The target is a GCN5-related N-acetyltransferase from Hyphomicrobiales.

Target sequence: MSIEEGAVIRRLSVEDVDVFRRIRLEALSYEPLSFASVFDDWVHLSDREWRQHLDQAVFVAFLSGQPVGMMGLRFARARKMAHRATLVSVYVRKGERGRGIAADLLHEVAEHARDHGVLQLELAVNAENSAAIRFYQRHSFVEVGRIPNGFLGHGAENDELIMVLRLK

Starting minibinder sequence: QDYSRQYFIDIIVFAFLQRYQALPPSDKNEEAWDKERFRRADALYPELEKMSDEELLKLAKEAEAELEAMKAAAAAAQ

In silico complex, binder last:
Amino acid sequence: MSIEEGAVIRRLSVEDVDVFRRIRLEALSYEPLSFASVFDDWVHLSDREWRQHLDQAVFVAFLSGQPVGMMGLRFARARKMAHRATLVSVYVRKGERGRGIAADLLHEVAEHARDHGVLQLELAVNAENSAAIRFYQRHSFVEVGRIPNGFLGHGAENDELIMVLRLK
Amino acid sequence: QDYSRQYFIDIIVFAFLQRYQALPPSDKNEEAWDKERFRRADALYPELEKMSDEELLKLAKEAEAELEAMKAAAAAAQ
Repeated sequence: MSIEEGAVIRRLSVEDVDVFRRIRLEALSYEPLSFASVFDDWVHLSDREWRQHLDQAVFVAFLSGQPVGMMGLRFARARKMAHRATLVSVYVRKGERGRGIAADLLHEVAEHARDHGVLQLELAVNAENSAAIRFYQRHSFVEVGRIPNGFLGHGAENDELIMVLRLK
Repeated sequence: QDYSRQYFIDIIVFAFLQRYQALPPSDKNEEAWDKERFRRADALYPELEKMSDEELLKLAKEAEAELEAMKAAAAAAQ
């Protein structure tokens, strides 16, 4: 088998706590304004608590064996909303951007969502995160709502954009 | 408690990343700077995996103290 030079993407299992903790803490540390979660609330979680968060479907991109990006999918729990899922924990190392990793992660996550009967992907993003918003728009997400002052960061309040993608 | 060796390794690596992040990056080579700091952090894992539990715990305690000091300093500067 030849080694591909691009990123390898796979879904994490409950045995992948180490990988998940590593990339998740990296994301919260380096892009705190991209997430509602804060590093301090996650850093001291036990292995058992980290494993519980893997109830969500989490996909990780690996480059040369190292986790360099992730994207998670949280299914709606209510039966009347079972066709909806939320993108969470979206992150790619800054130095590895521009290589199509985020797009490849989104493809894998979207396929997984379709396999589970999901017809619509949803997300919330900080309105100041122009790069993320442009990425989602390029992939056919559309803004459907805005929550004024829905995000705290750097001693200020920022709006949250709600964006959706209808899956075919 | 439910903490593994890997939990302590991760804390040590994260403290390293925070120290490295505090250094001013070159505006001209932000992407190269970012790649270099993650490369250095990733290279720590094989070395930390070889350490004894005693040494690892000592380093992890030092790393947690350092992280708390950095957080306090950042809050004071706000």

Every structure and binding effect described here is computed rather than measured.

Is complex formation predicted to be favoured or disfavoured by R40K, in the binder's second helix? Neither; it is about the same. The substitution trades one long, positive side chain for another. Neither version has a reliable placement on the target, so there are no contacts to compare, and the starting design remains the incumbent, the best so far.

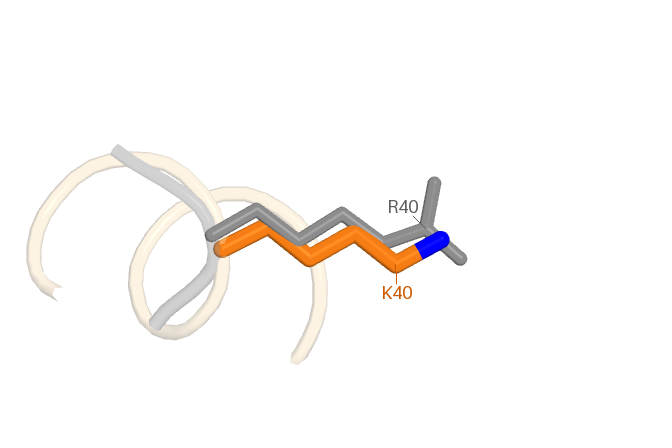
R40K, with the old side chain gray and the new one orange; target residues, blue in the close-ups, are too distant to appear here. These views use one predicted model apiece and draw its polar contacts as dashes; the description keeps to bonds found in a majority of the models.

What does D42K, also in the second helix, do to predicted affinity? It reduces it. The charge flips from negative to positive, which suggests that the acid is useful or the lysine unwelcome, but the placement is too uncertain to identify a partner.

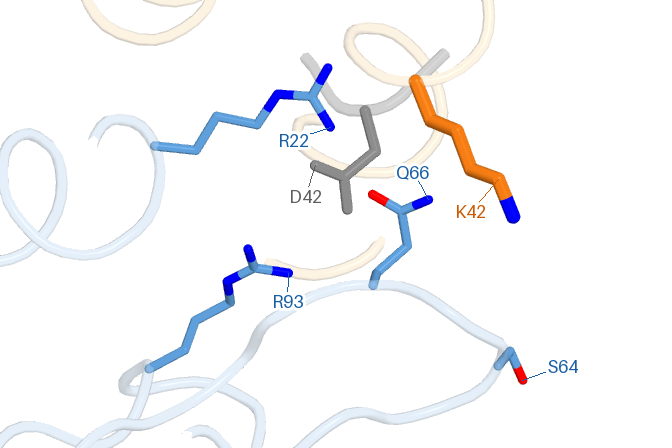
D42K, with target residues R22, S64, Q66 and R93.

Would you class Y7F+F38M, in the first and second helices, as enhancing, reducing or neutral for modelled affinity? Affinity-reducing. Binder position 7 loses a hydroxyl and position 38 loses an aromatic ring. With both changed at once and no dependable contacts, we cannot assign the loss to either.

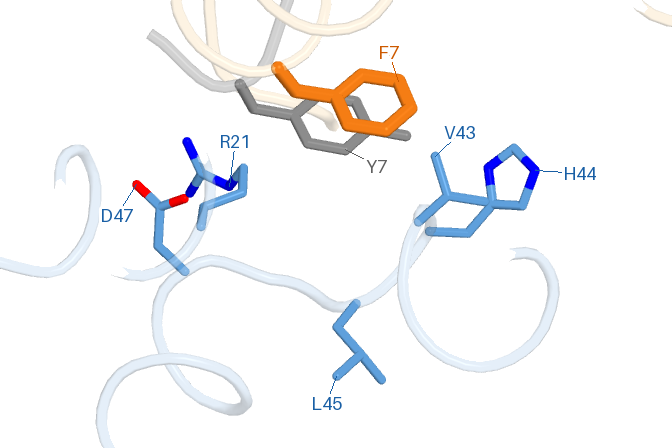
Y7F, with target residues R21, V43, H44, L45 and D47.

Is the E66D variant expected to bind worse than the incumbent? No, they are comparable. This third-helix side chain shortens by one carbon and keeps its charge. The binding arrangement stays unresolved, and the substitution is left behind.

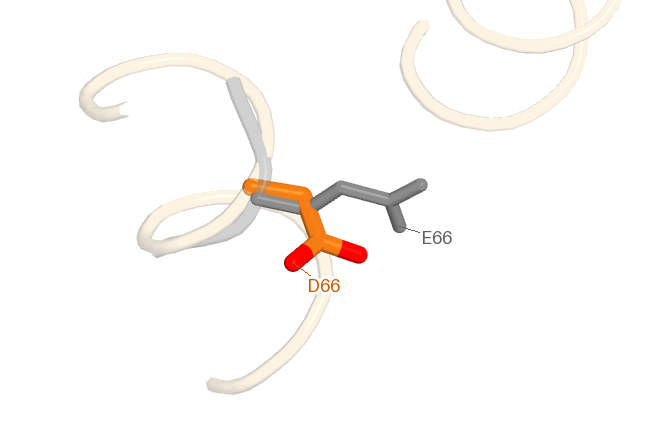
E66D, with no target residue near enough to draw.

In your opinion, does D42S push predicted affinity up or down? Down. Again there are no trustworthy contacts, but neutral serine and positive lysine have now both fallen short here. Loss of the aspartate's negative charge is the likely common cause.

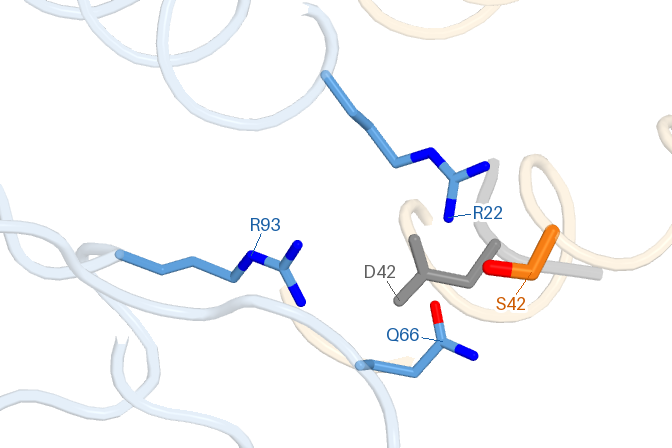
D42S, with target residues R22, Q66 and R93.

Is the modelled complex favoured or disfavoured by F38G? Disfavoured. Glycine removes a large hydrophobic side chain from the second helix and makes the backbone more flexible. Either could matter, and without a settled complex we cannot separate them.

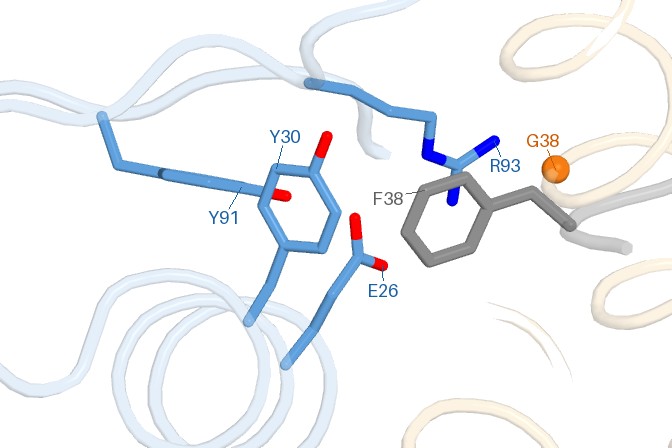
F38G, with target residues E26, Y30, Y91 and R93.

Forgive a basic question, but what does Y45F do to computed affinity? It leaves it about where it was. This second-helix residue keeps its ring and sheds its hydroxyl, which seems to matter little while the binder has no clear seat on the target. Tyrosine stays.

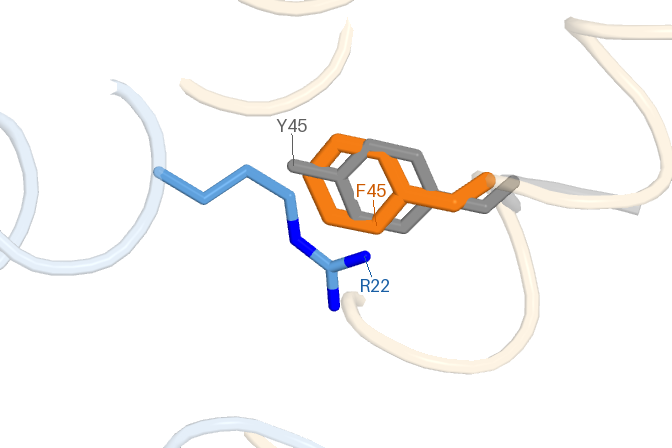
Y45F, with target residue R22.

How would you classify the predicted effect of E30Y on affinity? Affinity-reducing. An acid early in the binder's second helix becomes a bulky, neutral aromatic. The charge may be useful there, although no reliable contacts explain the result.

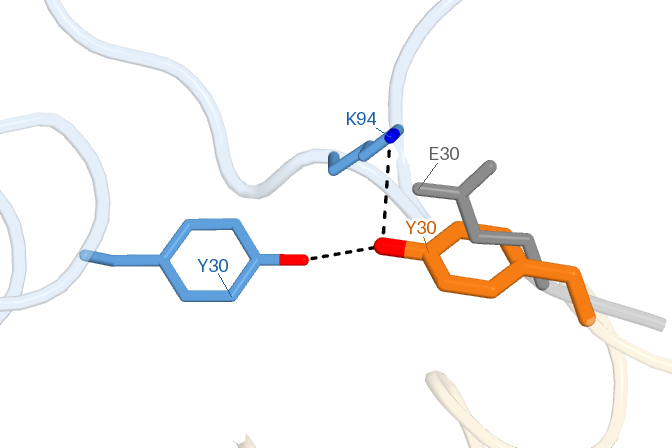
Binder substitution E30Y, with target residues Y30 and K94.

Is D2F predicted to bind worse than the incumbent? No, about equally well. A hydrophobic ring replaces an acid in the loop at the binder's N-terminus, yet the binder finds no definite orientation. The substitution is not kept.

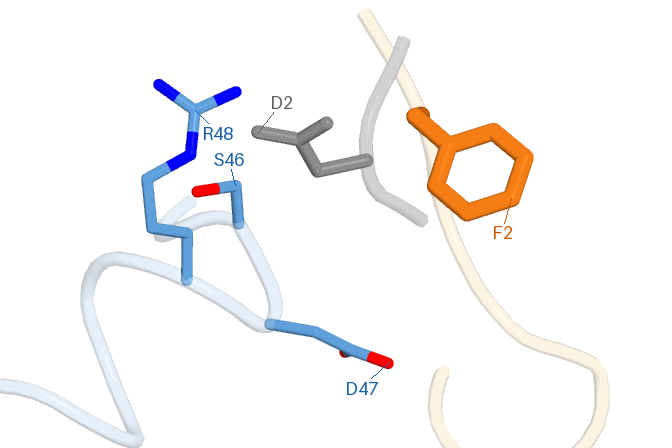
D2F, with target residues S46, D47 and R48.

Which way do you think Q6E moves the expected affinity? Neither way, it seems. A first-helix amide becomes an acid of similar size, and the placement remains uncertain. The incumbent is still the starting design.

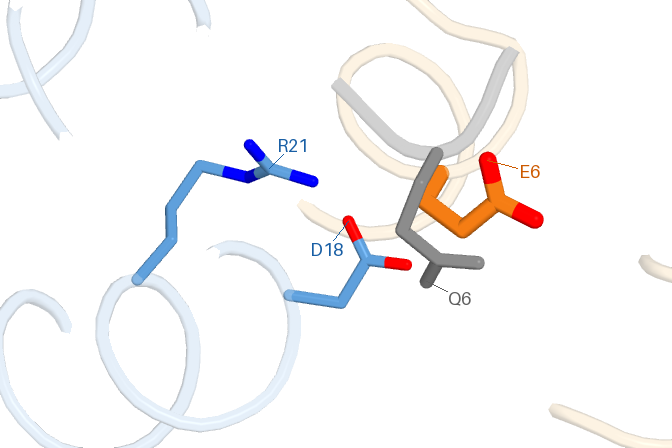
Q6E, with target residues D18 and R21.

Does R37L, in the second helix, favour or disfavour complex formation in the prediction? It favours it, and this variant becomes the incumbent. The binder now has a credible placement, in which L37 only grazes target Y30. So slight a contact hardly explains the gain. Removing arginine may be what helps, since this helix faces the target's positive R93 and K94.

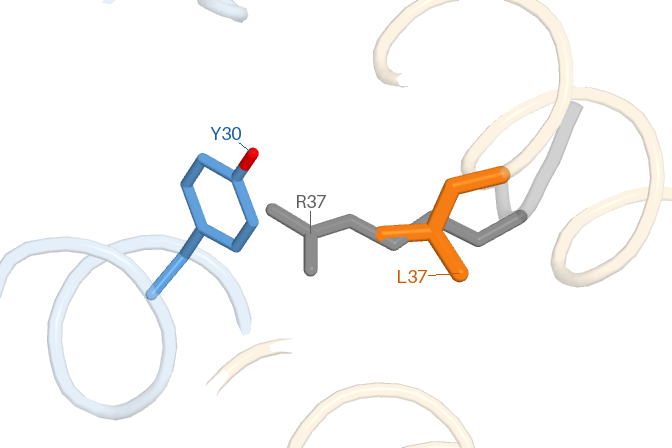
R37L, with target residue Y30.

With L37 in place, what does Q21K in the first helix do to predicted affinity? It leaves it essentially alone. Glutamine already hydrogen-bonds to the backbone of target Y30 and rests against that residue, and lysine does the same. Binder L37 also settles against Y30, but there is no clear overall benefit, so the incumbent keeps Q21.

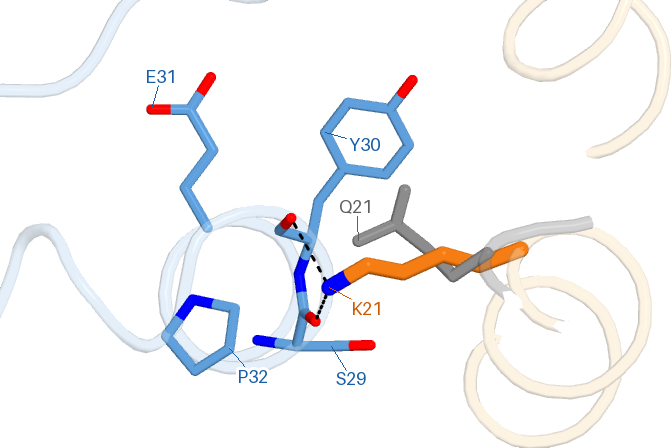
Q21K, with target residues S29, Y30, E31 and P32.

Is F38S enhancing, reducing or neutral for computed affinity? Strongly reducing. In the incumbent, binder F38 nestles among target E26, Y30 and R93; with serine, the whole binder loses its reliable placement. The phenyl ring probably anchors the complex against the tyrosine and the hydrocarbon stems of the two charged residues, a surface that small, polar serine cannot cover.

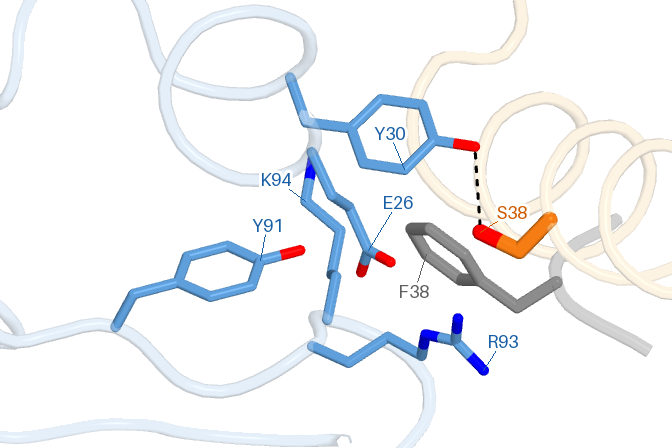
F38S, with target residues E26, Y30, Y91, R93 and K94.

Is the D34A variant, altered in the second helix, modelled as a worse binder than the incumbent? No, it is better, and it takes over. Aspartate makes a hydrogen bond to target Y30 and a salt bridge to target K94, whereas alanine simply sits against K94. Meanwhile, binder E30 picks up the salt bridge and L37 closes on target Y30, although binder Y7 leaves target V43. A small, helix-favouring residue plausibly lets the surfaces fit better while a neighbour pairs the charge.

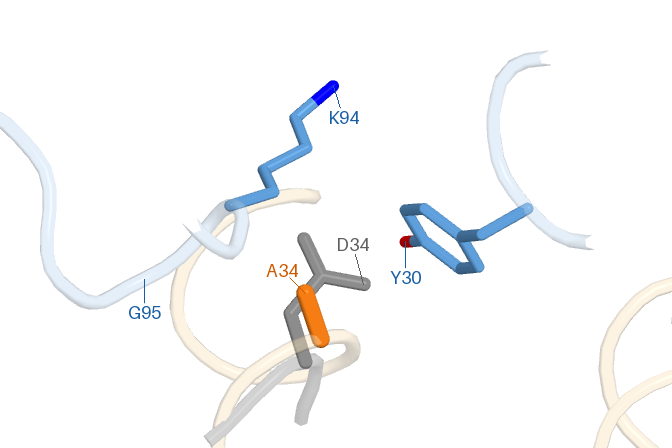
D34A, with target residues Y30, K94 and G95.

Would you say F14D, in the first helix, pushes predicted affinity up or down? Down, so it is dropped. Phenylalanine lies across target R22, L25, E26 and F39. Of these, aspartate retains only F39, though it adds a hydrogen bond to target S29. That bond probably cannot repay the cost of putting a negative charge on a partly hydrophobic patch near E26.

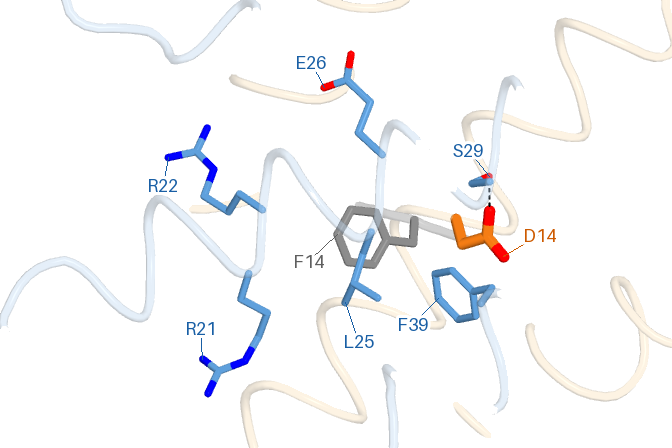
F14D, with target residues R21, R22, L25, E26, S29 and F39.

On the incumbent carrying R37L+D34A, is complex formation predicted to be favoured or disfavoured by Q21K? Favoured, and the substitution is carried forward. In this background glutamine touches target Y30 without bonding to its backbone, and lysine restores that hydrogen bond. This may be why the result differs from the earlier trial. Other contacts shift too: binder Y3 replaces Y7 as the hydrogen-bond partner of target H44, Y7 regains target V43, binder E31 meets target K94, and L37 eases away from Y30.

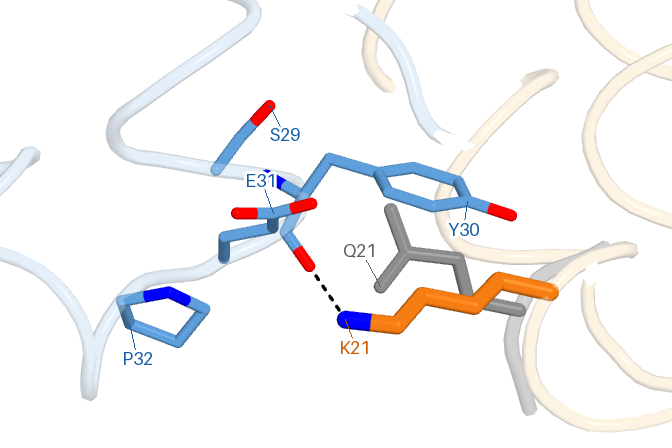
Q21K, with target residues S29, Y30, E31 and P32.

What does F38Y do to predicted affinity? It reduces it sharply, and the incumbent keeps phenylalanine. Binder F38 fits against target E26, Y30 and R93, but with tyrosine the binder no longer has a dependable position on the target. The only addition is a hydroxyl at the tip of the ring, so the site probably lacks either the room for it or a partner to hydrogen-bond with it.

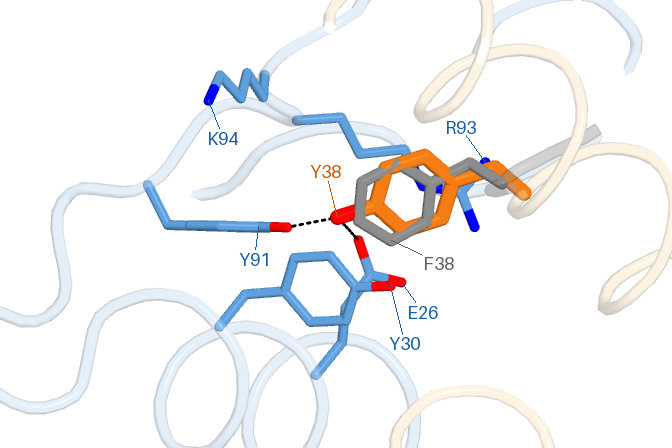
F38Y, with target residues E26, Y30, Y91, R93 and K94.

Would you classify I11L+F14H, both in the first helix, as enhancing, reducing or neutral for modelled affinity? Greatly enhancing, which gives a new incumbent. Binder position 11 stays marginal, brushing target F39 instead of V43. H14 gives up phenylalanine's contacts with target R22, L25 and E26, keeps F39, and both touches and hydrogen-bonds to S29. Nearby, binder Q6 moves from target D18 to R21, binder Y7 leans on target H44 as binder Y3 loses its bond there, and binder D10 reaches target L25. Histidine may suit the site by offering a ring and a hydrogen bond without aspartate's negative charge, but neither substitution is tested alone, so the credit belongs to the pair.

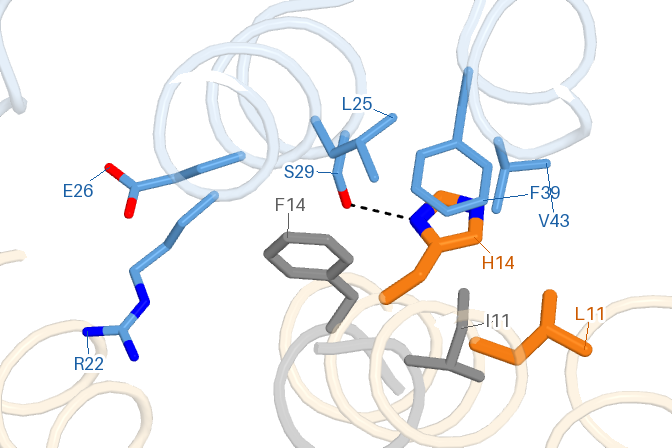
I11L+F14H, with target residues R22, L25, E26, S29, F39 and V43.

This variant is the best design overall. It carries I11L+F14H+Q21K+D34A+R37L, has a well-defined modelled interface, and is predicted to bind far better than the starting design.

Final sequence: QDYSRQYFIDLIVHAFLQRYKALPPSDKNEEAWAKELFRRADALYPELEKMSDEELLKLAKEAEAELEAMKAAAAAAQ

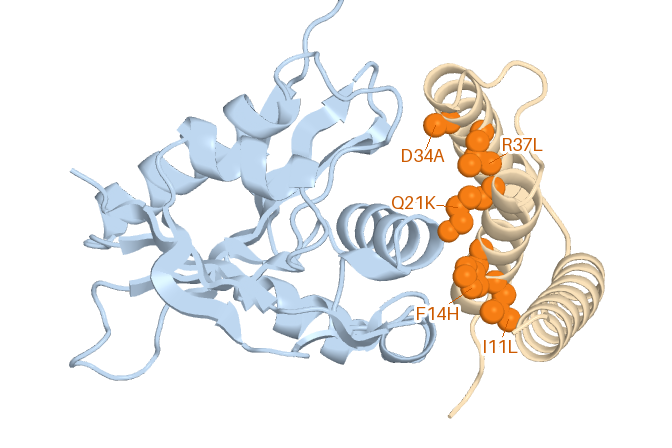
The whole final complex, with the target pale blue, the binder pale orange and the side chains that differ from the start as orange spheres.

What, then, does this target want from a binder? The predictions most clearly favour phenylalanine at binder position 38, against target E26, Y30 and R93. Around it in the second helix, they favour acids at 30 and 42, which in the final complex form salt bridges with target K94 and R93 respectively. They also favour a small alanine at 34, against target K94, and leucine over arginine at 37, beside target Y30.

In the first helix, the predictions favour histidine at 14, meeting target S29 and F39, in company with leucine at 11. Lysine at 21 bonds to the backbone of target Y30, though its benefit appears only once D34A is present. The final interface also has binder Y7 against target V43 and H44, binder D10 paired with target R21, binder Q18 bonded to target S29 and, from the third helix, binder K71 paired with target D40, but no trial isolates what these contribute.

And what should a design avoid? The predictions disfavour glycine and especially serine or tyrosine at binder position 38, aspartate at 14, tyrosine in place of the acid at 30, and lysine or serine in place of the acid at 42.